Mutating an antibody Fv against the sulfur carrier protein ThiS

The target, ThiS from Gammaproteobacteria: MNILVNGLEVSVSGSRLGSILEELGYVNRVLVTAVNGDFVSVQKRDEFEIKSADKIEVLVPMQGG

The starting Fv: VH: QVQLQESGPGLVKPSQTLSLTCSFSGFSLSNPDLLVGWIRQPSGKGLEWLAYINHNDETSYNPSLKSRLTISKDTSKNQVSLKITSVTAADTAVYFCARFRDAAFDYWGQGTLVTVSS VL: DIQMTQSTSSLSASVGDRVTITCRASQRISKVVAWYQQKPGKAVKLLIYYASYLHSGVPSRFSGSGSGTDYTLTISSLQQEDFATYFCQQAQNGVATFGQGTKLEIK

Co-folded model of the target and the binder:
């Protein structure tokens, strides 16, 4: 399905936020995530369903490490 | 229950190295979703972030202080340490350690005062 | 890089008042904004994260809002225990910065 990640259209095979983040290479990192402007906690990512055309924001609060 | 506790020297002489230890319980830095960091507050002033560290020893430092800071951890002891080299009176502050998760420092220690004085 | 400005350093209010504390970012940021409460001799407490989400155990009289550059913390009915210093904070791009703090004093 096609979604937006940080404003860029991306095609993904997963349907849950946690799986999609892994597919996109966001693994073993502290992340801040939101879907359509609403915060999604790390504990809720594996159960949070993503629909086509959803807008995902991903921030990595740690850089330089 | 998540708890963090700072320990430090209380008094440090100028030009020496300040060493601080954060001991914590109720979580482990083996968890890749967590950071532990240090924040300080000079008397009558605001909060200043110093550094944090993740499960994989990746670090981030306050750019204005980076050359004097070293953060490290011992995961098996649930400890994070901070060293600040070449201290001056400007380094006199209360030092806090805190856990970062999701979007914020969700649990803080009660702080330890460090005074830099001759 | 990103500065957080709390233009009001001190506010006086009475128990029962509605209080709003503001914080402005030096540029547009994601809503990765938190609010903290500090009392002398006590551990700092997280109140609000991601601009508007209540941390576990925080009373519902606390709320947060904002986007872009302008963020607010609101206390809907001030209680005796709410007299403290309040800080905003952003954590975008690997650097955390705090506002200067707003001290809320009893009137």
């Amino acid at each position: 399905m096609n979604i937006l990640v940080n404003g860029l259209e991306v095609s993904v095979s997963g349907s849950r936020l946690g799986s999609i983040l892994e597919e996109l290479g966001y693994v073993n990192r502290v992340l801040v995530t939101a879907v359509n402007g609403d915060f999604v906690s790390v504990q809720k990512r594996d159960e949070f369903e993503i629909k086509s055309a959803d807008k995902i924001e991903v921030l990595v609060p740690m850089q330089g490490g | 229950q998540v708890q963090l506790q700072e320990s430090g020297p209380g008094l440090v002489k100028p030009s020496q190295t300040l060493s601080l230890t954060c001991s914590f319980s109720g979580f482990s830095l083996s968890n890749p979703d967590l950071l532990v960091g240090w924040i300080r507050q000079p008397s009558g002033k605001g909060l200043e972030w110093l550094a944090y560290i993740n499960h994989n020893d990746e670090t981030s430092y306050n750019p204005s202080l980076k050359s004097r800071l070293t953060i490290s951890k011992d995961t098996s002891k649930n400890q994070v340490s901070l060293k600040i080299t070449s201290v001056t009176a400007a380094d006199t502050a209360v030092y806090f350690c805190a856990r970062f998760r999701d979007a914020a420092f969700d649990y803080w220690g009660q702080g330890t005062l460090v005074t830099v004085s001759s | 890089d990103i500065q957080m400005t709390q233009s009001t350093s001190s506010l006086s209010a009475s128990v029962g008042d509605r209080v709003t504390i503001t914080c402005r970012a030096s540029q547009r940021i994601s809503k990765v904004v938190a609010w903290y409460q500090q009392k002398p001799g006590k551990a700092v407490k997280l109140l609000i994260y991601y601009a508007s989400y209540l941390h576990s155990g925080v009373p519902s009289r606390f709320s947060g809002s904002g986007s872009g550059t302008d963020y607010t913390l609101t206390i809907s009915s001030l209680q005796q225990e709410d007299f403290a210093t309040y800080f905003c904070q952003q954590a975008q791009n690997g650097v955390a910065t705090f506002g200067q703090g707003t001290k809320l004093e009893i009137k």

The site combines a hydrophobic patch around target V32, A34, F39 and L59 with the P61 to Q63 loop, bordered by N28 to V30, V42, Q43 and the acidic E57. Numbering is sequential along each chain, and the template is the best design so far. Structures and binding effects here are model predictions, so experiments might show something different.

The first design is heavy-chain N56D/D102E. N56 in CDR-H2 has no stable contact, while D102 in CDR-H3 lies against target F39, S41 and V42, hydrogen bonds to the V42 backbone and forms a salt bridge with R45. Taken together, the mutations appear to favor predicted binding, and this becomes the template. Heavy-chain E102 keeps everything except the salt bridge and D56 stays unengaged, so these contacts don't explain the gain.

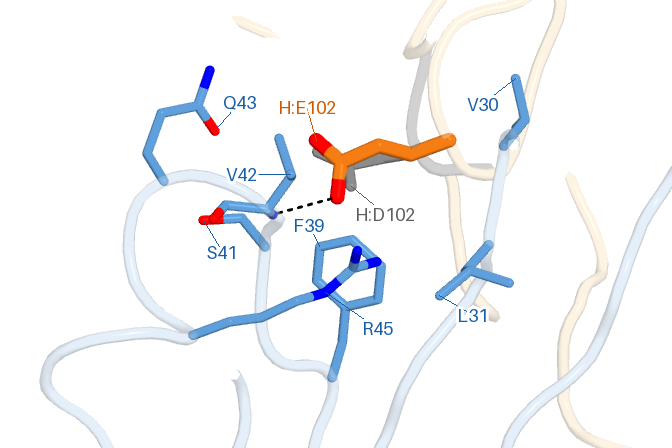
Heavy-chain D102E, with the old side chain gray, the new one orange and target residues including F39, V42 and R45 blue. Only one of the repeated predictions is pictured each time, with dashes for its possible hydrogen bonds; only those that persist from model to model count as bonds in the text.

Next comes heavy-chain E58D with light-chain G94Y. E58 in CDR-H2 forms a salt bridge with target R29, and G94 in CDR-L3 shares a backbone hydrogen bond with target P61. In this model, the pair appears to leave the Fv worse at binding. Both interactions disappear as the aspartate meets target G64 and the tyrosine lies along V60 to Q63. Contacts with target V32 and E57 are lost elsewhere, suggesting that the Fv sits differently.

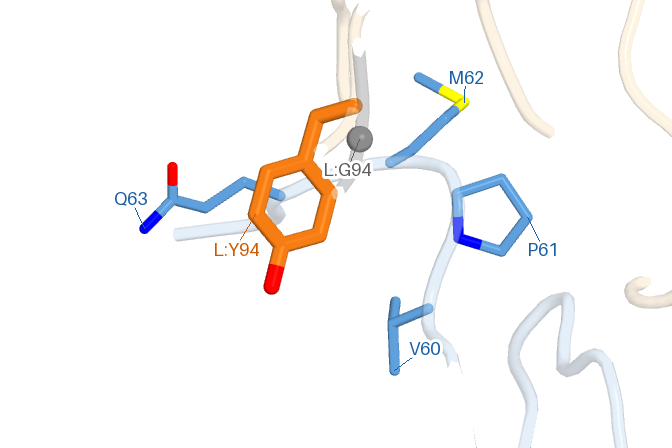
Light-chain G94Y with target V60, P61, M62 and Q63.

Light-chain Q92Y/G94Y again replaces the glycine bonded to target P61, along with a CDR-L3 glutamine that grazes target L59. Per the model, this probably lowers affinity. The tyrosines reach target L59 and Q63, but the backbone bond goes and light-chain V32 leaves target V32. The rings may gain their contacts at the expense of neighboring packing, though neither mutation is tested alone.

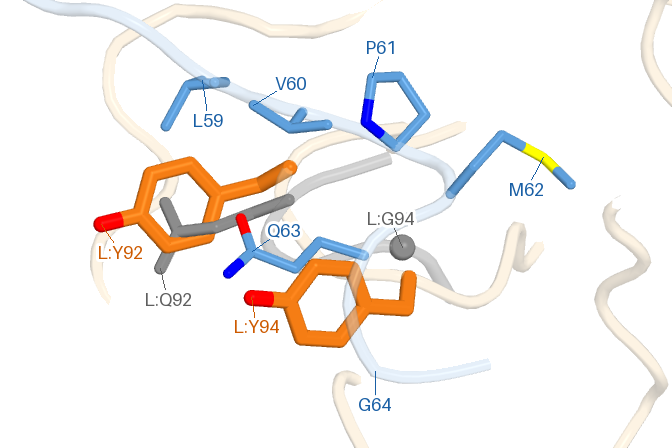
Light-chain Q92Y/G94Y with target L59 through G64.

Heavy-chain Y52V with light-chain Y50D replaces two tyrosines. The first, in CDR-H2, hydrogen bonds to the target P61 backbone and rests against M62. The second, in CDR-L2, covers target V32, A34 and F39 and hydrogen bonds to E57. As a pair, they appear to strongly disfavor predicted binding. The model cannot place the Fv reliably. Plausible causes are the loss of two aromatic surfaces and the arrival of a carboxylate beside a hydrophobic patch and another acid.

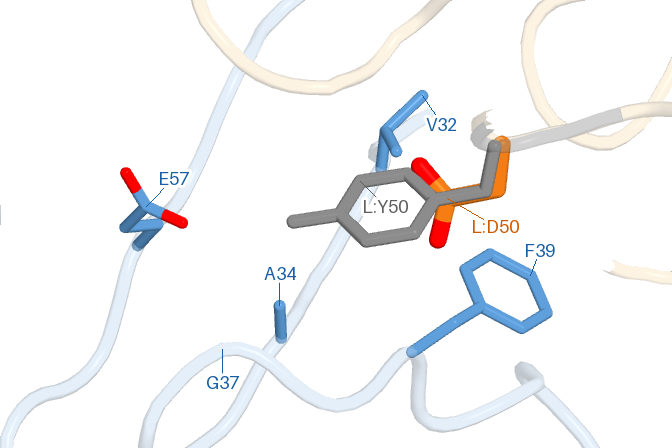
Light-chain Y50D laid onto the template's pose, with target V32, A34, F39 and E57.

Light-chain K31N/N93F changes a CDR-L1 lysine that hydrogen bonds to the target G37 backbone and a CDR-L3 asparagine that brushes target P61 and Q63. In this model, the Fv appears no better or worse at binding, so the template stays. Neither new residue holds a contact, which suggests that these interactions contribute little.

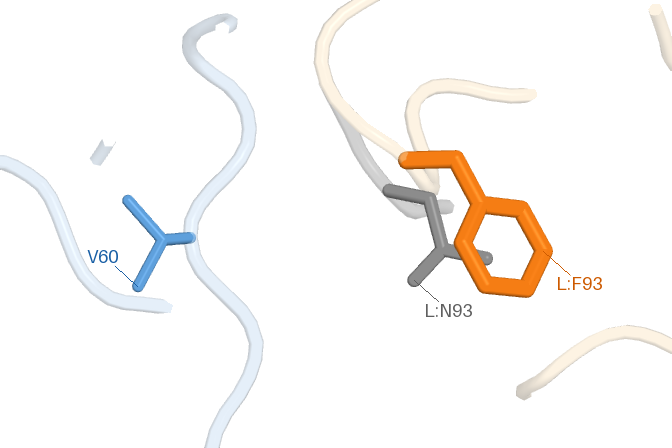
Light-chain N93F with target V60.

Heavy-chain E58D now comes with light-chain S30D. The glutamate pairs with target R29, and the CDR-L1 serine sits at the edge of target E57 and L59. Per the model, the combination probably lowers affinity. Heavy-chain D58 only grazes target M62, while light-chain D30 lands near target E57. Light-chain Y50 loses its bond to that glutamate, and light-chain V32 parts from target V32. Repulsion between the acids is a likely contributor.

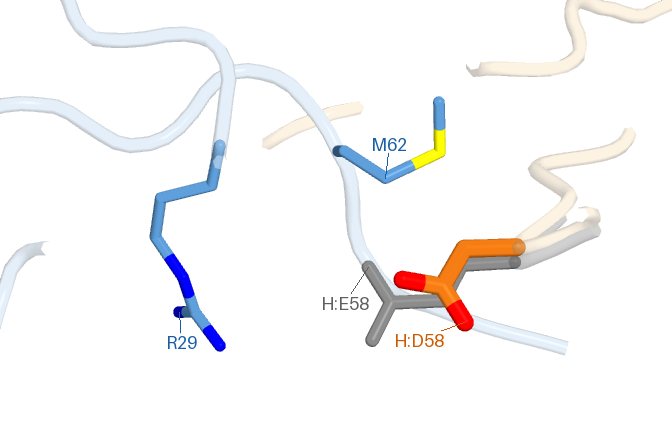
Heavy-chain E58D with target R29 and M62.

Light-chain S30D/Y50R changes the same serine beside target E57 and L59, plus the tyrosine over target V32, A34 and F39. Together they appear to strongly disfavor binding in the model, and no dependable complex emerges. Arginine could in principle pair with target E57, but it is probably a poor substitute for a ring on this nonpolar surface, and the aspartate may add repulsion.

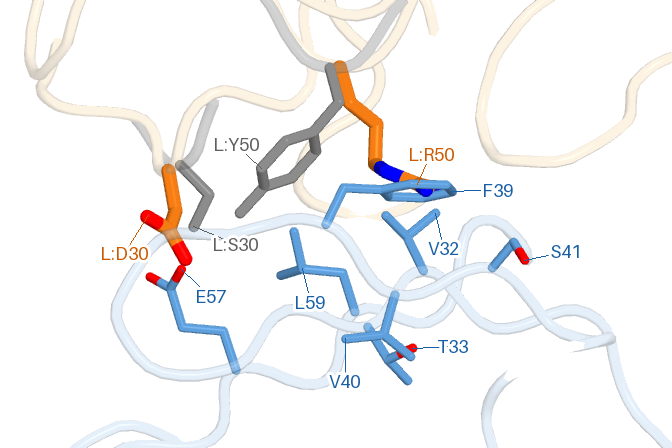
Light-chain S30D/Y50R superimposed on the template's pose, with target V32, F39, E57 and L59.

The next design joins heavy-chain S60L, at a CDR-H2 serine touching target M62, with light-chain Y50I, at the tyrosine spanning the hydrophobic patch and target E57. In this model, it appears to leave the Fv worse at binding. The leucine only skims target P61 and M62, and the isoleucine retains just target F39. The heavy chain also loses its bond to target P61 and contacts with S41 and V32. Hydrophobicity may not be enough without tyrosine's reach and hydroxyl, though the leucine could share the blame.

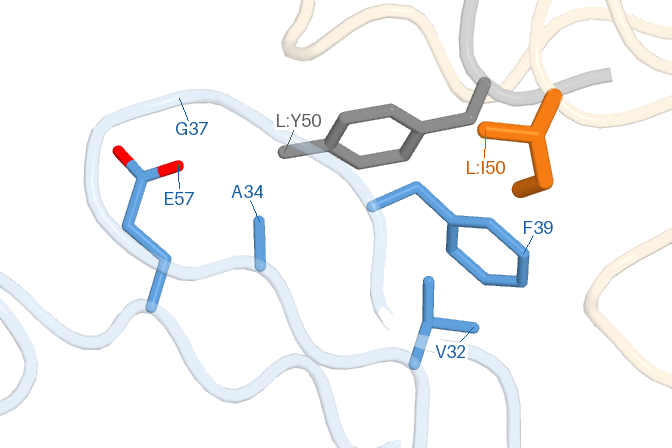
Light-chain Y50I with target V32, A34, F39 and E57.

Light-chain G94H/V95L alters two CDR-L3 neighbors, the glycine bonded to target P61 and a valine lightly touching that proline. Per the model, affinity probably changes little, and the template is kept. The histidine preserves the backbone bond and reaches target M62, while the leucine makes no lasting contact. Light-chain position 94 therefore seems able to hold a sizeable side chain.

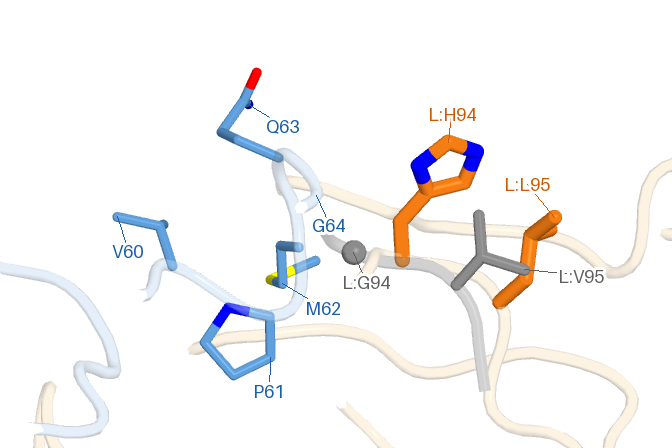
Light-chain G94H/V95L with target V60 through G64.

Light-chain Y53T/G94A changes that glycine again, along with a CDR-L2 tyrosine that lies against target F39 and hydrogen bonds to its backbone. Taken together, they appear to disfavor predicted binding. The alanine keeps the bond to target P61, but the threonine scarcely reaches F39. The weaker hold on target F39 looks like the likelier cause.

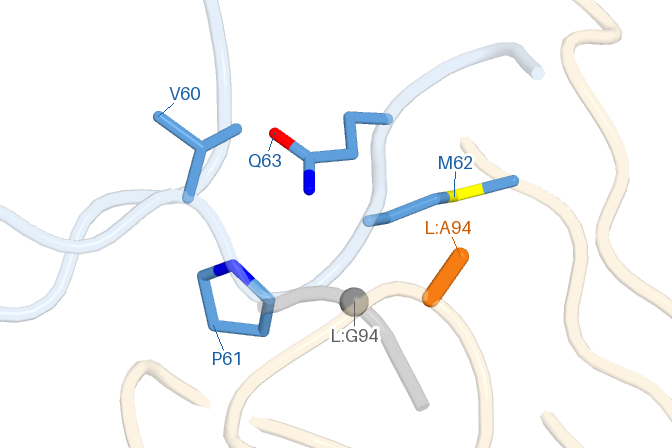
Light-chain G94A with target V60, P61, M62 and Q63.

Heavy-chain E58D is next paired with light-chain A91L. The glutamate is the partner of target R29, and the CDR-L3 alanine just reaches target P61. In this model, the pair appears to leave the Fv far better at binding, and it becomes the template. The leucine sits against target L59 and P61, while the aspartate trades the salt bridge for a glancing contact with M62. Light-chain G94 loses its backbone bond, so that bond seems dispensable. Filling a hydrophobic gap is a plausible explanation, since the other designs with heavy-chain E58D fare worse, but neither mutation is isolated.

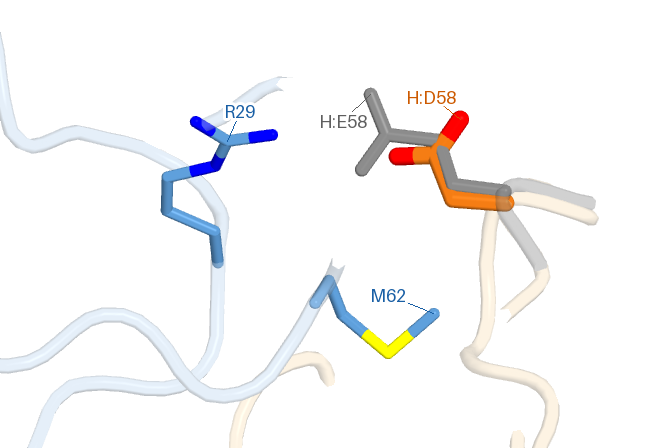
Heavy-chain E58D alongside target R29 and M62.

On this template, heavy-chain S60R/A103G replaces a serine that now touches target Q63 and bonds to its backbone, and a CDR-H3 alanine resting on target V32. Per the model, this probably lowers affinity. The arginine bonds to the target P61 and Q63 backbones and touches M62 and G65, and heavy-chain E102 gains a salt bridge with target R45. However, the glycine nearly lets go of target V32, and heavy-chain Y52 loses its bond to target P61. The added polar contacts may not repay those losses.

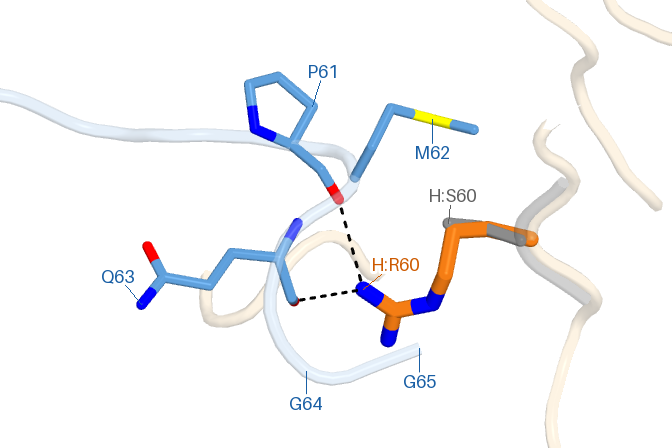
Heavy-chain S60R with target P61 through G65.

Heavy-chain L35F/R101N changes a CDR-H1 leucine lying against target V30 and M62 and a CDR-H3 arginine that hydrogen bonds to target Q43. As a pair, they appear to strongly disfavor predicted binding. The Fv's placement is too uncertain to read contacts from. The rigid ring may not fit where leucine does, or the shorter asparagine may give less support to CDR-H3.

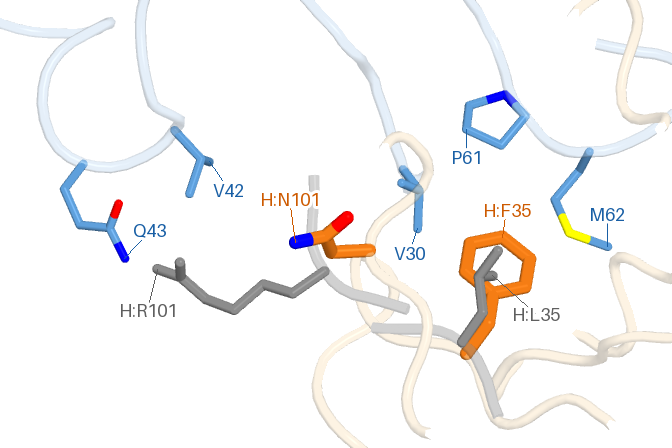
Heavy-chain L35F/R101N laid onto the template's pose, with target V30, Q43 and M62.

Heavy-chain P32M/A103R replaces the CDR-H1 proline touching target N28 and the alanine on target V32. In this model, it appears to leave the Fv far worse at binding, with no trustworthy bound arrangement. A long, charged side chain probably suits this nonpolar spot poorly, and removing the proline could also loosen its loop.

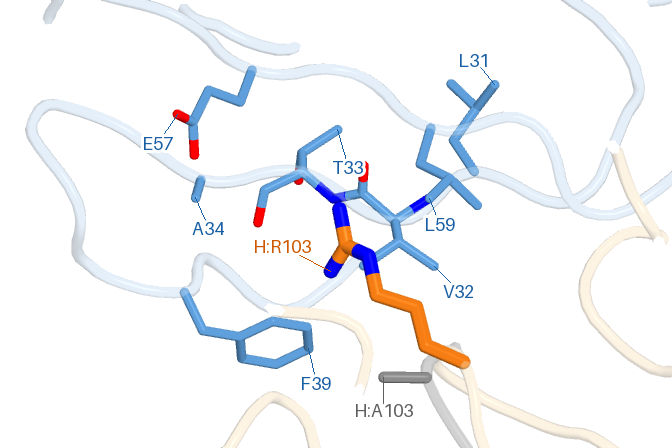
Heavy-chain A103R superimposed on the template's pose, with target V32, F39, E57 and L59.

Light-chain Y50N/L91F changes the tyrosine over target V32, A34 and F39 and the leucine against target L59 and P61. Per the model, this probably lowers affinity sharply. No reliable complex is predicted here either. Asparagine likely leaves the patch uncovered, and phenylalanine may crowd the space that leucine fills.

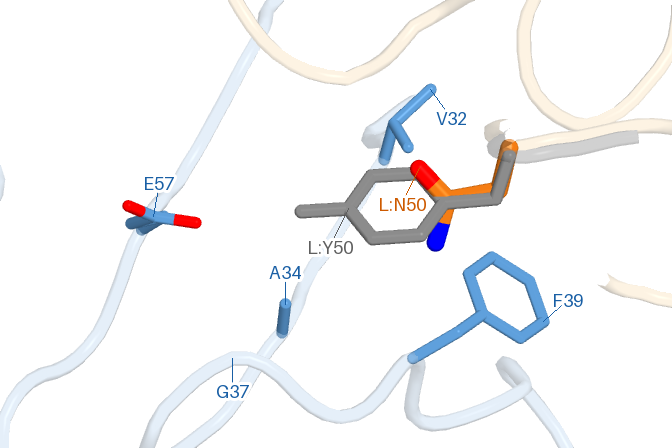
Light-chain Y50N laid onto the template's pose, with target V32, A34, F39 and E57.

Heavy-chain L34W/N54G alters a CDR-H1 leucine grazing target V30 and a CDR-H2 asparagine grazing target M62. Taken together, they appear to strongly disfavor predicted binding. Both faint contacts persist and heavy-chain D58 settles against target M62, so the contacts don't explain the drop. A change in loop shape or stability is one possibility.

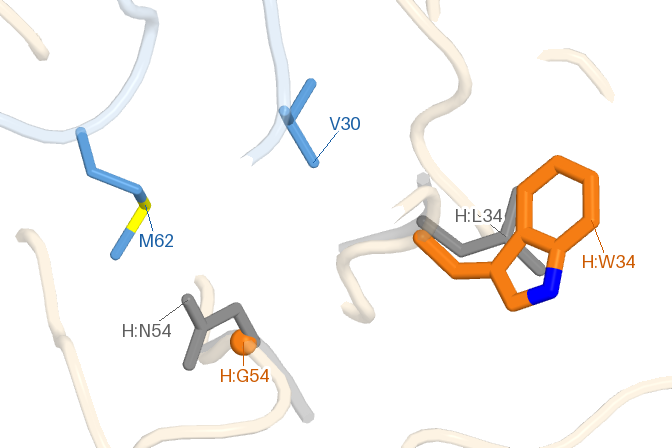
Heavy-chain L34W/N54G with target V30 and M62.

The best design overall carries heavy-chain N56D/E58D/D102E and light-chain A91L. It is predicted to bind far better than the starting Fv, with a confidently modelled interface.

Its sequence: VH: QVQLQESGPGLVKPSQTLSLTCSFSGFSLSNPDLLVGWIRQPSGKGLEWLAYINHDDDTSYNPSLKSRLTISKDTSKNQVSLKITSVTAADTAVYFCARFREAAFDYWGQGTLVTVSS VL: DIQMTQSTSSLSASVGDRVTITCRASQRISKVVAWYQQKPGKAVKLLIYYASYLHSGVPSRFSGSGSGTDYTLTISSLQQEDFATYFCQQLQNGVATFGQGTKLEIK

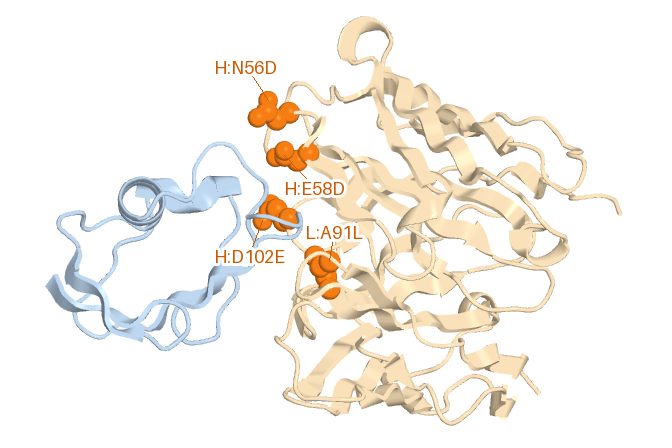
The final complex, with the target pale blue, the Fv pale orange and side chains that differ from the start as orange spheres.

For this target, the predictions favor closely fitted nonpolar coverage. That means tyrosines at light-chain 50 and 53 around target F39, each also supplying a hydrogen bond, leucine at light-chain 91 against target L59 and P61, and a small alanine at heavy-chain 103 on target V32. Heavy-chain L35, Y52 and F100 hold the surface formed by target V30, P61 and M62. At the rim, heavy-chain S60, R101 and E102 hydrogen bond to target Q63, Q43 and V42, respectively. Since every mutation comes with a partner, these preferences are inferences.

The predictions disfavor designs that remove those tyrosines, bring charge onto the hydrophobic patch, put an acid beside target E57, place tyrosine at light-chain 94 or add aromatic bulk at heavy-chain 34 or 35. They tolerate losing the salt bridges to target R29 and R45, and they favor preserving the central packing over adding contacts at its edge.